The target is a KH domain-containing protein from Cyanophyceae.

Target sequence: MPDYATLTRLLIEPLVEDPASLHIDLEATCGGGRIWVRVSFDNQDKGRVFGRGGRTLTAIRQILISSALMVGQRLNVEVHNPMARPDHPSRRGDWA

Starting nanobody, numbered sequentially along its chain: EVQLVESGGGLVQAGGSLRLSCVASGILRDSKVMAWYRQPPGNERDWVATIVSSYLLYADSVKGRFTVSRDNAKNTLYLQMNSLEPEDTATYYCWDLGNEIWGQGTLVTVSS

Predicted starting complex, target first:
């Protein structure tokens, strides 16, 4: 089974200026059938992580989603603004 | 100027094999994450295989048939494709995450 936290870190860490700013959280929902990979990093790195036209993040998502499908899981990648209110990371104004 | 150039595509009969090469030209930073993607005619680009650190990752549709590898001395990423089927027909693209570049693609056509 893929280690989604390690894989996500390997894919995104090269794109951020300060590795210590990269936070990755995993949550399983829907009885374990759905994996949520929540990623936050400094806002200054948003352009590099998304890439031109969002193509870099799309490519990263495809790797993670395909890896999850191999073990029967559905996977979502959610990007958070690290300046967002910590106790509600899914607030609508802060999501990419 | 930094570029990735794919080669090795062509027409091959089902059951056949091809080896794709992706050669980096120019000066690249450490290429820790490289991948192959493919775009079948009329469809979106799909992930095929990734080399990251010590991990080799494959899409389920190619596992056991395709092998990704690289030769760092030559700045070359390879995709060995065996047991090709018509559904493998696509333009194959090389991707270097850290340098934020894609190749222009090489066409693979698998006839039945």
């Amino acid at each position: 089974m893929p280690d989604y936290a390690t894989l996500t870190r390997l894919l995104i860490e090269p794109l951020v200026e300060d590795p210590a700013s990269l936070h990755i959280d995993l949550e399983a929902t829907c009885g374990g059938g759905r994996i949520w990979v929540r990623v936050s990093f400094d806002n200054q790195d948003k352009g590099r992580v998304f890439g031109r036209g969002g193509r870099t993040l799309t490519a990263i998502r495809q790797i993670l989603i395909s890896s999850a499908l191999m073990v029967g899981q559905r996977l979502n990648v959610e990007v958070h603004n690290p300046m967002a209110r910590p106790d509600h990371p899914s607030r609508r104004g802060d999501w990419a | 100027e930094v570029q990735l150039v794919e080669s090795g595509g062509g027409l091959v009969q089902a059951g056949g094999s091809l080896r794709l090469s992706c050669v980096a030209s120019g000066i690249l930073r450490d290429s820790k994450v490289m991948a192959w993607y493919r775009q079948p005619p009329g469809n979106e680009r799909d992930w095929v295989a990734t080399i990251v650190s010590s991990y080799l990752l494959y899409a389920d549709s190619v596992k056991g048939r395709f092998t990704v590898s690289r030769d760092n001395a030559k700045n070359t990423l390879y995709l060995q494709m065996n047991s090709l089927e018509p559904e493998d027909t696509a333009t194959y693209y090389c991707w270097d995450l850290g340098n934020e570049i894609w190749g222009q693609g090489t066409l693979v056509t698998v006839s039945s």

Every structure and outcome here reflects a model's prediction of the interface, and none comes from an experiment.

The first variant is L97K, in the binder's CDR3, where Leu97 lies against the target's Leu11, Pro14, Leu15 and Ile60. Predicted binding is weaker, and the starting design remains the incumbent. The model cannot place the variant with confidence, probably because a charged amine is costly to bury among these nonpolar side chains.

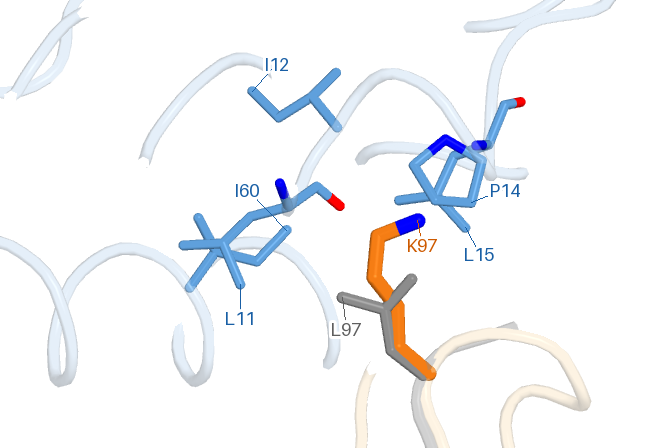
L97K laid onto the earlier pose, with the old side chain gray, the new one orange, and target Leu11, Ile12, Pro14, Leu15 and Ile60 blue. These views use one predicted model apiece and draw its polar contacts as dashes; a bond that most other predictions lack is treated as absent in the text.

L57K/L97Y replaces the same CDR3 leucine together with Leu57 in CDR2, which touches the target's Leu7. The pair is predicted to be damaging. No reliable pose emerges, and either the charge at 57 or the bulky ring at 97 could be responsible.

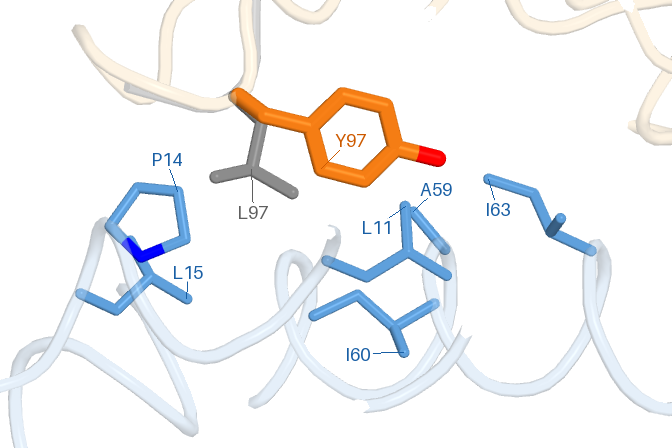
L97Y laid onto the earlier pose, near target Leu11, Pro14, Leu15, Ala59, Ile60 and Ile63.

L57Y changes only the leucine beside the target's Leu7. This variant is less likely to bind, by the model, and its placement is again uncertain. A long, rigid aromatic side chain may not fit the space available here.

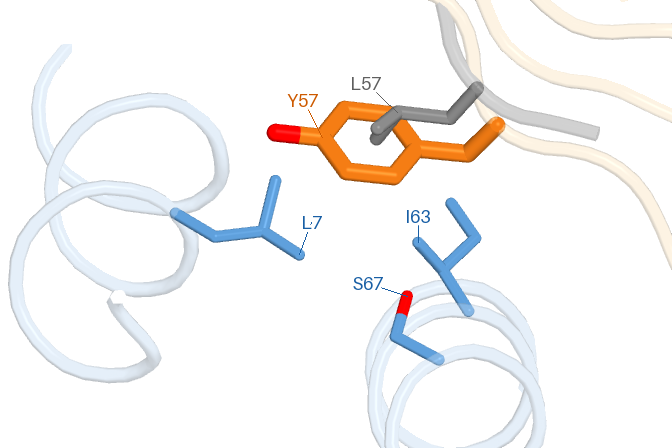
L57Y with target Leu7, Ile63 and Ser67.

L97M/E100D alters both Leu97, on its hydrophobic patch, and Glu100, which forms a salt bridge with the target's Arg48. Predicted affinity rises, and this variant becomes the incumbent. Met97 touches the target's Leu11, Leu15, Thr56 and Ile60, while Asp100 pairs with Arg55. In the framework, Tyr37 loses its packing and backbone hydrogen bond with the target's Ala59, and the backbone of Arg45 lets go of the target's Gln62. Flexible methionine may follow the patch more closely, or the new ion pair may be better placed; the two cannot be separated.

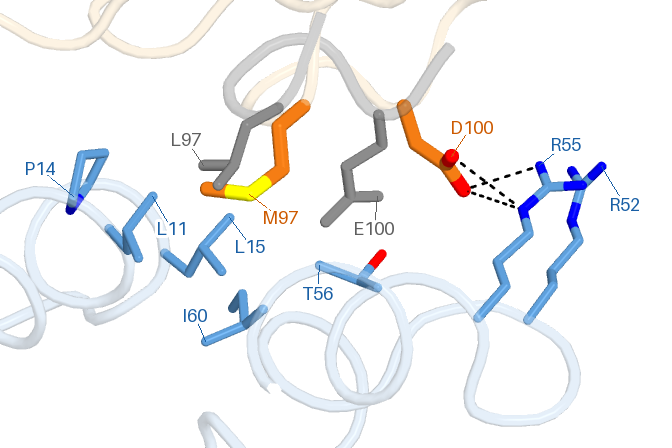
L97M/E100D with target Leu11, Pro14, Leu15, Arg52, Arg55, Thr56 and Ile60.

Next door in CDR3, G98V adds a side chain where glycine only grazes the target's Leu15. Predicted binding is much stronger, and the edit is carried forward. Val98 rests on the target's Pro14, although the binder's Trp95 loses contact with the target's Thr56. A compact branched group probably covers exposed hydrophobic surface, and it may also stiffen the loop.

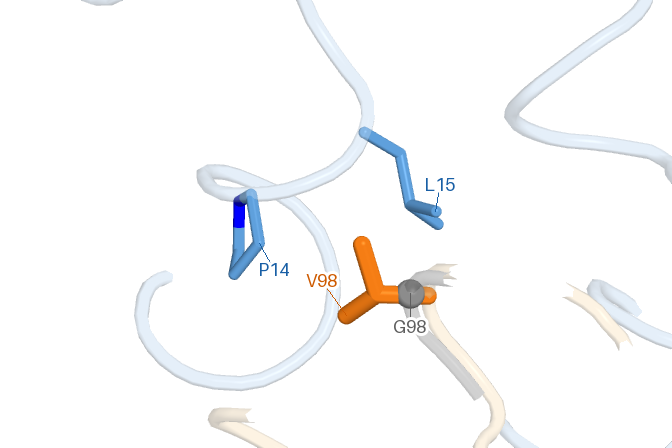
G98V with target Pro14 and Leu15.

L57V shortens the CDR2 leucine, which in the incumbent touches the target's Leu7 and Ile63. The edit is predicted to stabilize the complex and joins the incumbent. Val57 sits against the target's Ile63 and Ser66, and the binder's Lys32 comes away from the target's Pro14. Given the result with tyrosine, a small nonpolar residue seems to let this strand settle best against the helix.

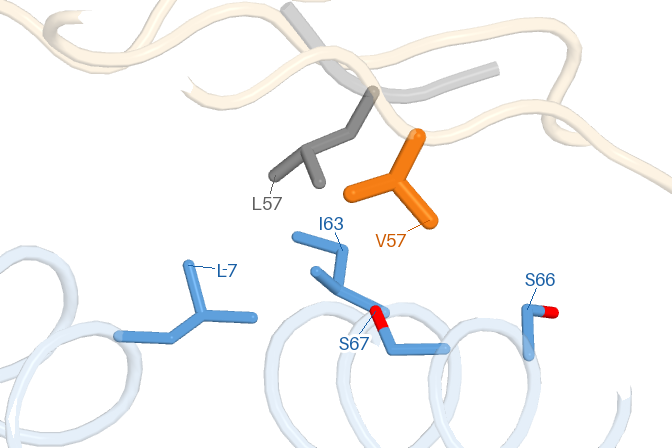
L57V with target Leu7, Ile63, Ser66 and Ser67.

V57D/D100N puts an acid in place of that valine and an amide in place of the aspartate paired with the target's Arg55. Predicted affinity falls sharply, with no dependable pose. Both edits have a plausible cost, since one brings charge up to the target's Ile63 and the other removes the charge of a salt bridge.

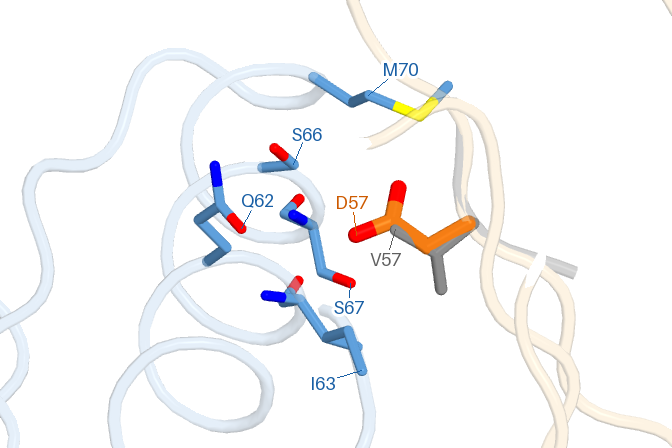
V57D laid onto the earlier pose, near target Gln62, Ile63, Ser66, Ser67 and Met70.

V52L/V98W enlarges Val52 in CDR2, which touches the target's Leu10, and Val98, now lying on Pro14 and Leu15. The combination is predicted to be severely damaging. Leu52 reaches the target's Leu7 and Leu11, Trp98 keeps valine's partners, and the binder's Tyr37 gains a hydrogen bond to the target's Gln62. However, the binder's Trp47 parts from the target's Ile63, and its Tyr55 from Leu10. Extra bulk at either site may prop the surfaces apart.

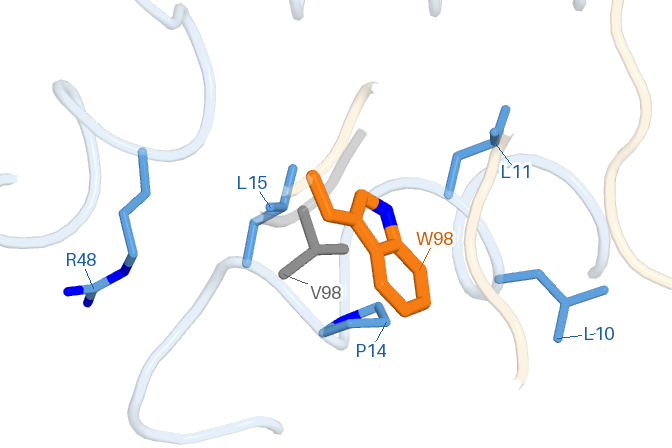
V98W with target Leu10, Leu11, Pro14, Leu15 and Arg48.

V98L is a more modest enlargement of the valine on the target's Pro14 and Leu15. The variant is far less likely to bind, by the model. Leu98 touches the same residues and the binder's Val52 picks up the target's Leu7, but framework Trp47 again loses the target's Ile63. Hydrophobicity alone is evidently not enough at 98, where valine's short, beta-branched shape may be what seats the binder.

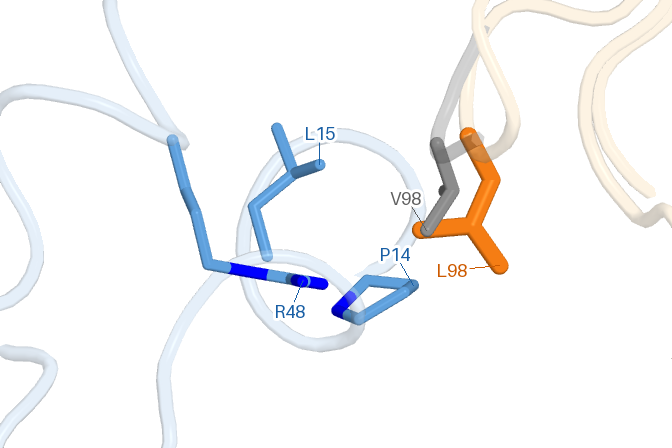
V98L with target Pro14, Leu15 and Arg48.

S54E introduces a charge at a CDR2 serine that has no consistent contact with the target. Predicted binding is essentially unchanged, so the incumbent stays. Glu54 finds no steady partner either and presumably remains in solvent.

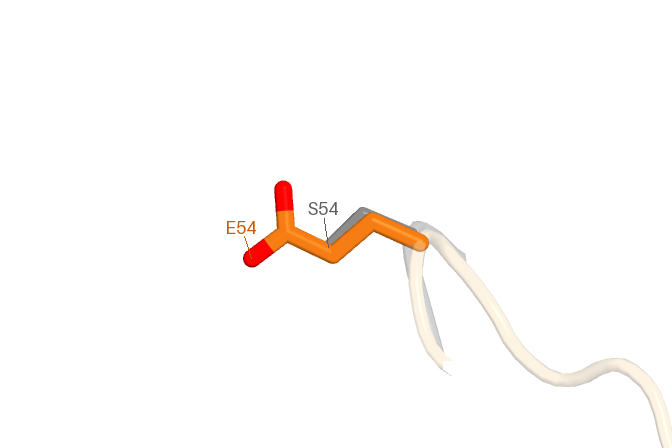
S54E, with no target residue near enough to draw.

V52A/S53Y changes neighboring CDR2 residues that both lie on the target's Leu10. Together they are predicted to destabilize the complex. The pose shifts: Ala52 meets the target's Ile63, Tyr53 packs on Leu10 and hydrogen-bonds to its backbone, and the binder's Trp102 reaches the target's Arg55. Meanwhile the binder's Val33 leaves the target's Leu11, and Trp47 loses both Ile63 and Ser66. The new contacts apparently fail to repay the packing given up.

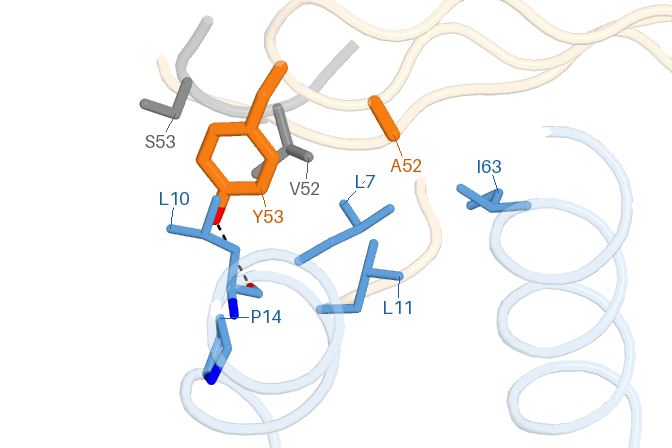
V52A/S53Y with target Leu7, Leu10, Leu11, Pro14 and Ile63.

D100W swaps the aspartate that pairs with the target's Arg55 for a large aromatic residue. Predicted binding is much weaker, and the model settles on no clear arrangement. Tryptophan can stack against arginine, but here that seems no substitute for a negative charge.

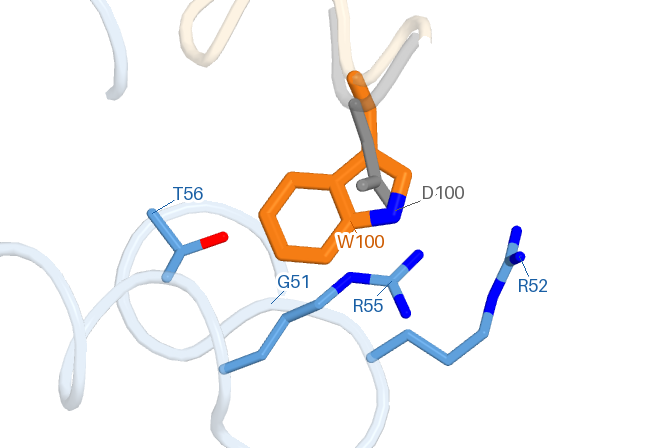
D100W laid onto the earlier pose, near target Gly51, Arg52, Arg55 and Thr56.

In CDR1, S31P replaces a serine that makes no lasting contact with the target. The edit is predicted to be tolerated, without advantage, and is not kept. Pro31 also stays clear of the target, so its backbone constraint seems to matter little.

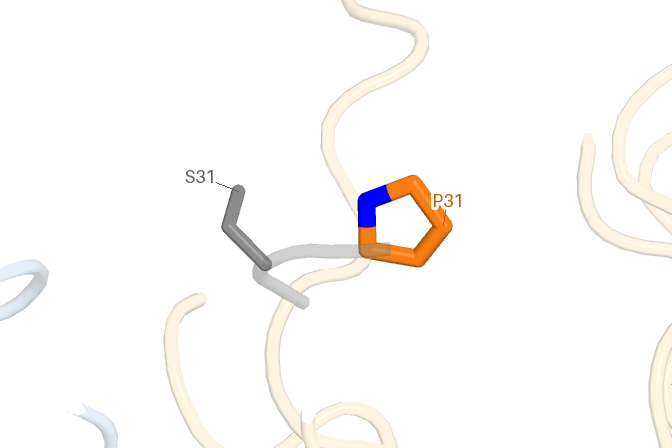
S31P, with the old binder laid onto the new pose and no target residue near enough to draw.

L28K/S31P combines that proline with a lysine in place of Leu28, another CDR1 residue without a steady target partner. Predicted affinity holds about level, and the incumbent is retained. Neither new side chain engages the target, and although the binder's Lys32 regains the target's Pro14, that contact appears to be worth little.

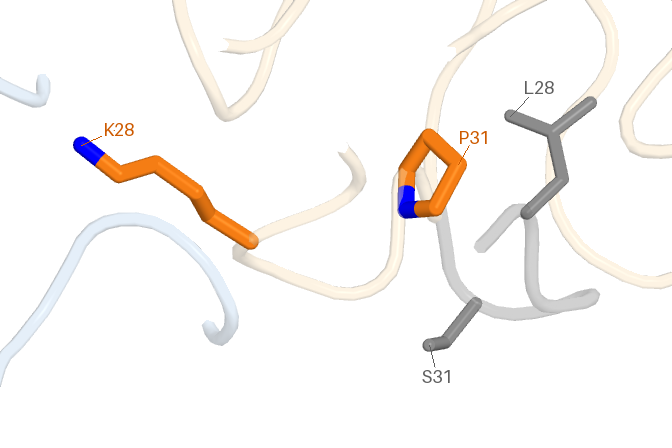
L28K/S31P, with the old binder laid onto the new pose and no target residue near enough to draw.

S31R/V52A changes the same CDR1 serine and trims the valine resting on the target's Leu10. The model predicts a steep fall in affinity. Arg31 has no stable contact, Ala52 only brushes the target's Leu10 and Leu11, and the binder's Trp47 loses the target's Ile63. Lost packing at 52 is the more obvious suspect, but neither edit is tested alone.

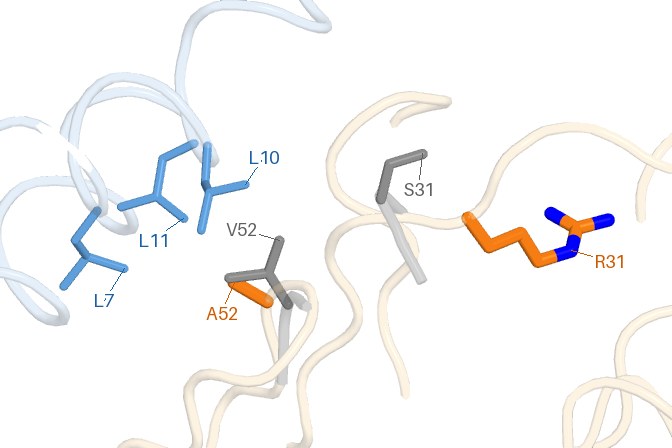
S31R/V52A with target Leu7, Leu10 and Leu11.

Y58R replaces a CDR2 tyrosine that makes only glancing contact with the target's Ser66. It is predicted to be damaging. Arg58 forms no regular contact, and the binder's Tyr55 slips off the target's Leu10. Tyr58 may help hold CDR2 in shape, though its own contacts do not explain the result.

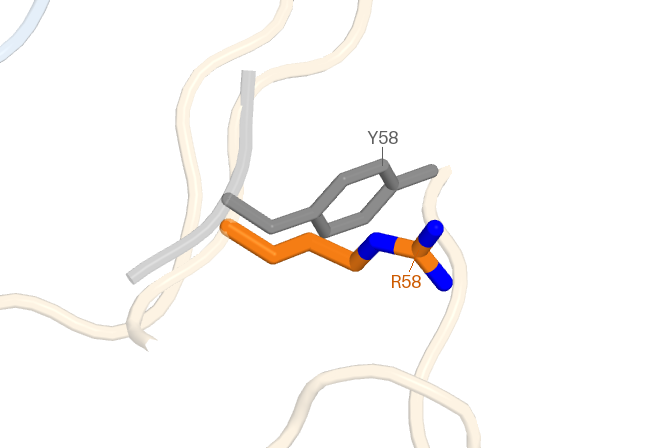
Y58R, with no target residue near enough to draw.

D100G removes the side chain that bridges to the target's Arg55. The edit is predicted to destabilize the complex severely, and the binder can no longer be positioned reliably. Glycine may loosen the loop, but since a very large and a very small replacement both fare badly, the missing carboxylate is the simplest explanation.

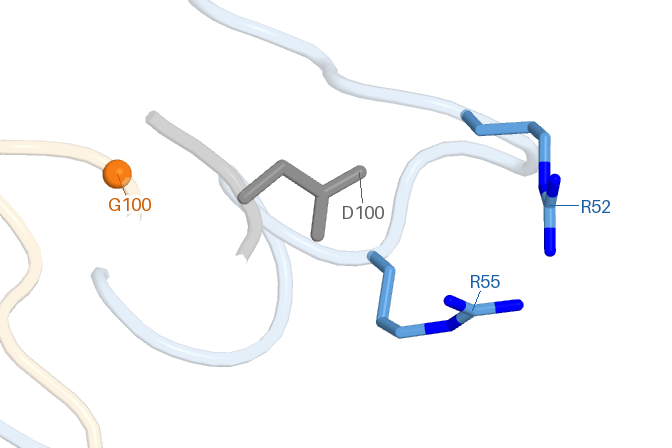
D100G with target Arg52 and Arg55.

Y55K substitutes lysine for the CDR2 tyrosine that covers the target's Leu7 and Leu10. Predicted binding is weaker. Lys55 hardly reaches either leucine, suggesting that a thin, charged chain cannot replace the broad face of the ring.

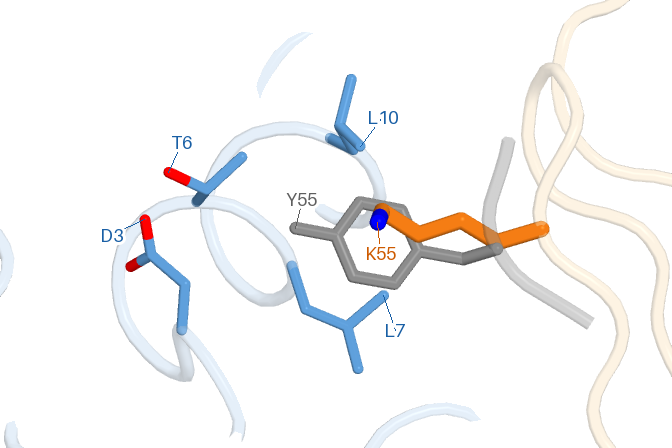
Y55K with target Asp3, Thr6, Leu7 and Leu10.

W95F reduces the CDR3 tryptophan that lies over the target's Ala59 to a single ring. By the model, this variant is much less likely to bind, and it yields no trustworthy pose. Alanine's small side chain probably leaves room on the helix that an indole fills better than a phenyl ring, and the tryptophan may also support CDR3 itself.

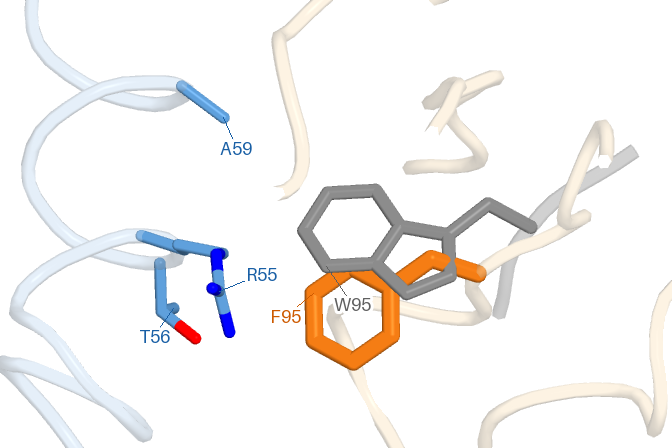
W95F with target Arg55, Thr56 and Ala59.

The best design overall is the incumbent established by L57V, which carries L57V/L97M/G98V/E100D. Its predicted binding is far stronger than that of the starting nanobody, and its interface is modelled with confidence.

Final sequence: EVQLVESGGGLVQAGGSLRLSCVASGILRDSKVMAWYRQPPGNERDWVATIVSSYLVYADSVKGRFTVSRDNAKNTLYLQMNSLEPEDTATYYCWDMVNDIWGQGTLVTVSS

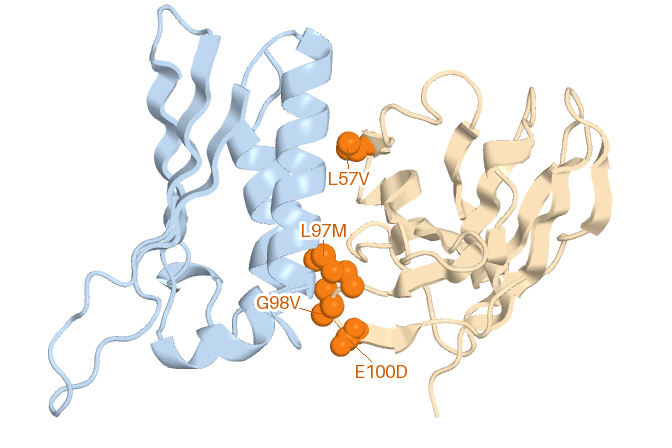
The whole final complex, with the target pale blue, the binder pale orange and the side chains that differ from the start as orange spheres.

On this target, the predictions favor closely fitted nonpolar side chains across a helical surface, with an acid at its edge. In CDR3, that means Trp95 over the target's Ala59, Met97 against Thr56 and Ile60, Val98 on Pro14 and Leu15, and Asp100 paired with Arg55. The methionine and aspartate are supported as a pair, whereas valine at 98 earns its place alone. In CDR2, the model prefers compact Val57 against the target's Ile63 and Ser66, and aromatic Tyr55 over Leu7 and Leu10. The binder's Val52 and Ser53 also rest on the target's Leu10, and every variant that changes them fares worse, though always with more than one edit. Framework Trp47 lies across the target's Gln62, Ile63 and Ser66, and losing its Ile63 contact repeatedly accompanies weaker predicted binding. The binder's Val33 on the target's Leu11 and its Thr50 on Ile63 complete the interface.

The predictions argue against charge on the hydrophobic surface at binder positions 55, 57 and 97, side chains larger than valine at 57 or 98, a smaller ring at 95, arginine at 58, and loss of the acid at 100. Positions 28, 31 and 54 have no steady target contact and can accept some substitutions, but with no predicted gain.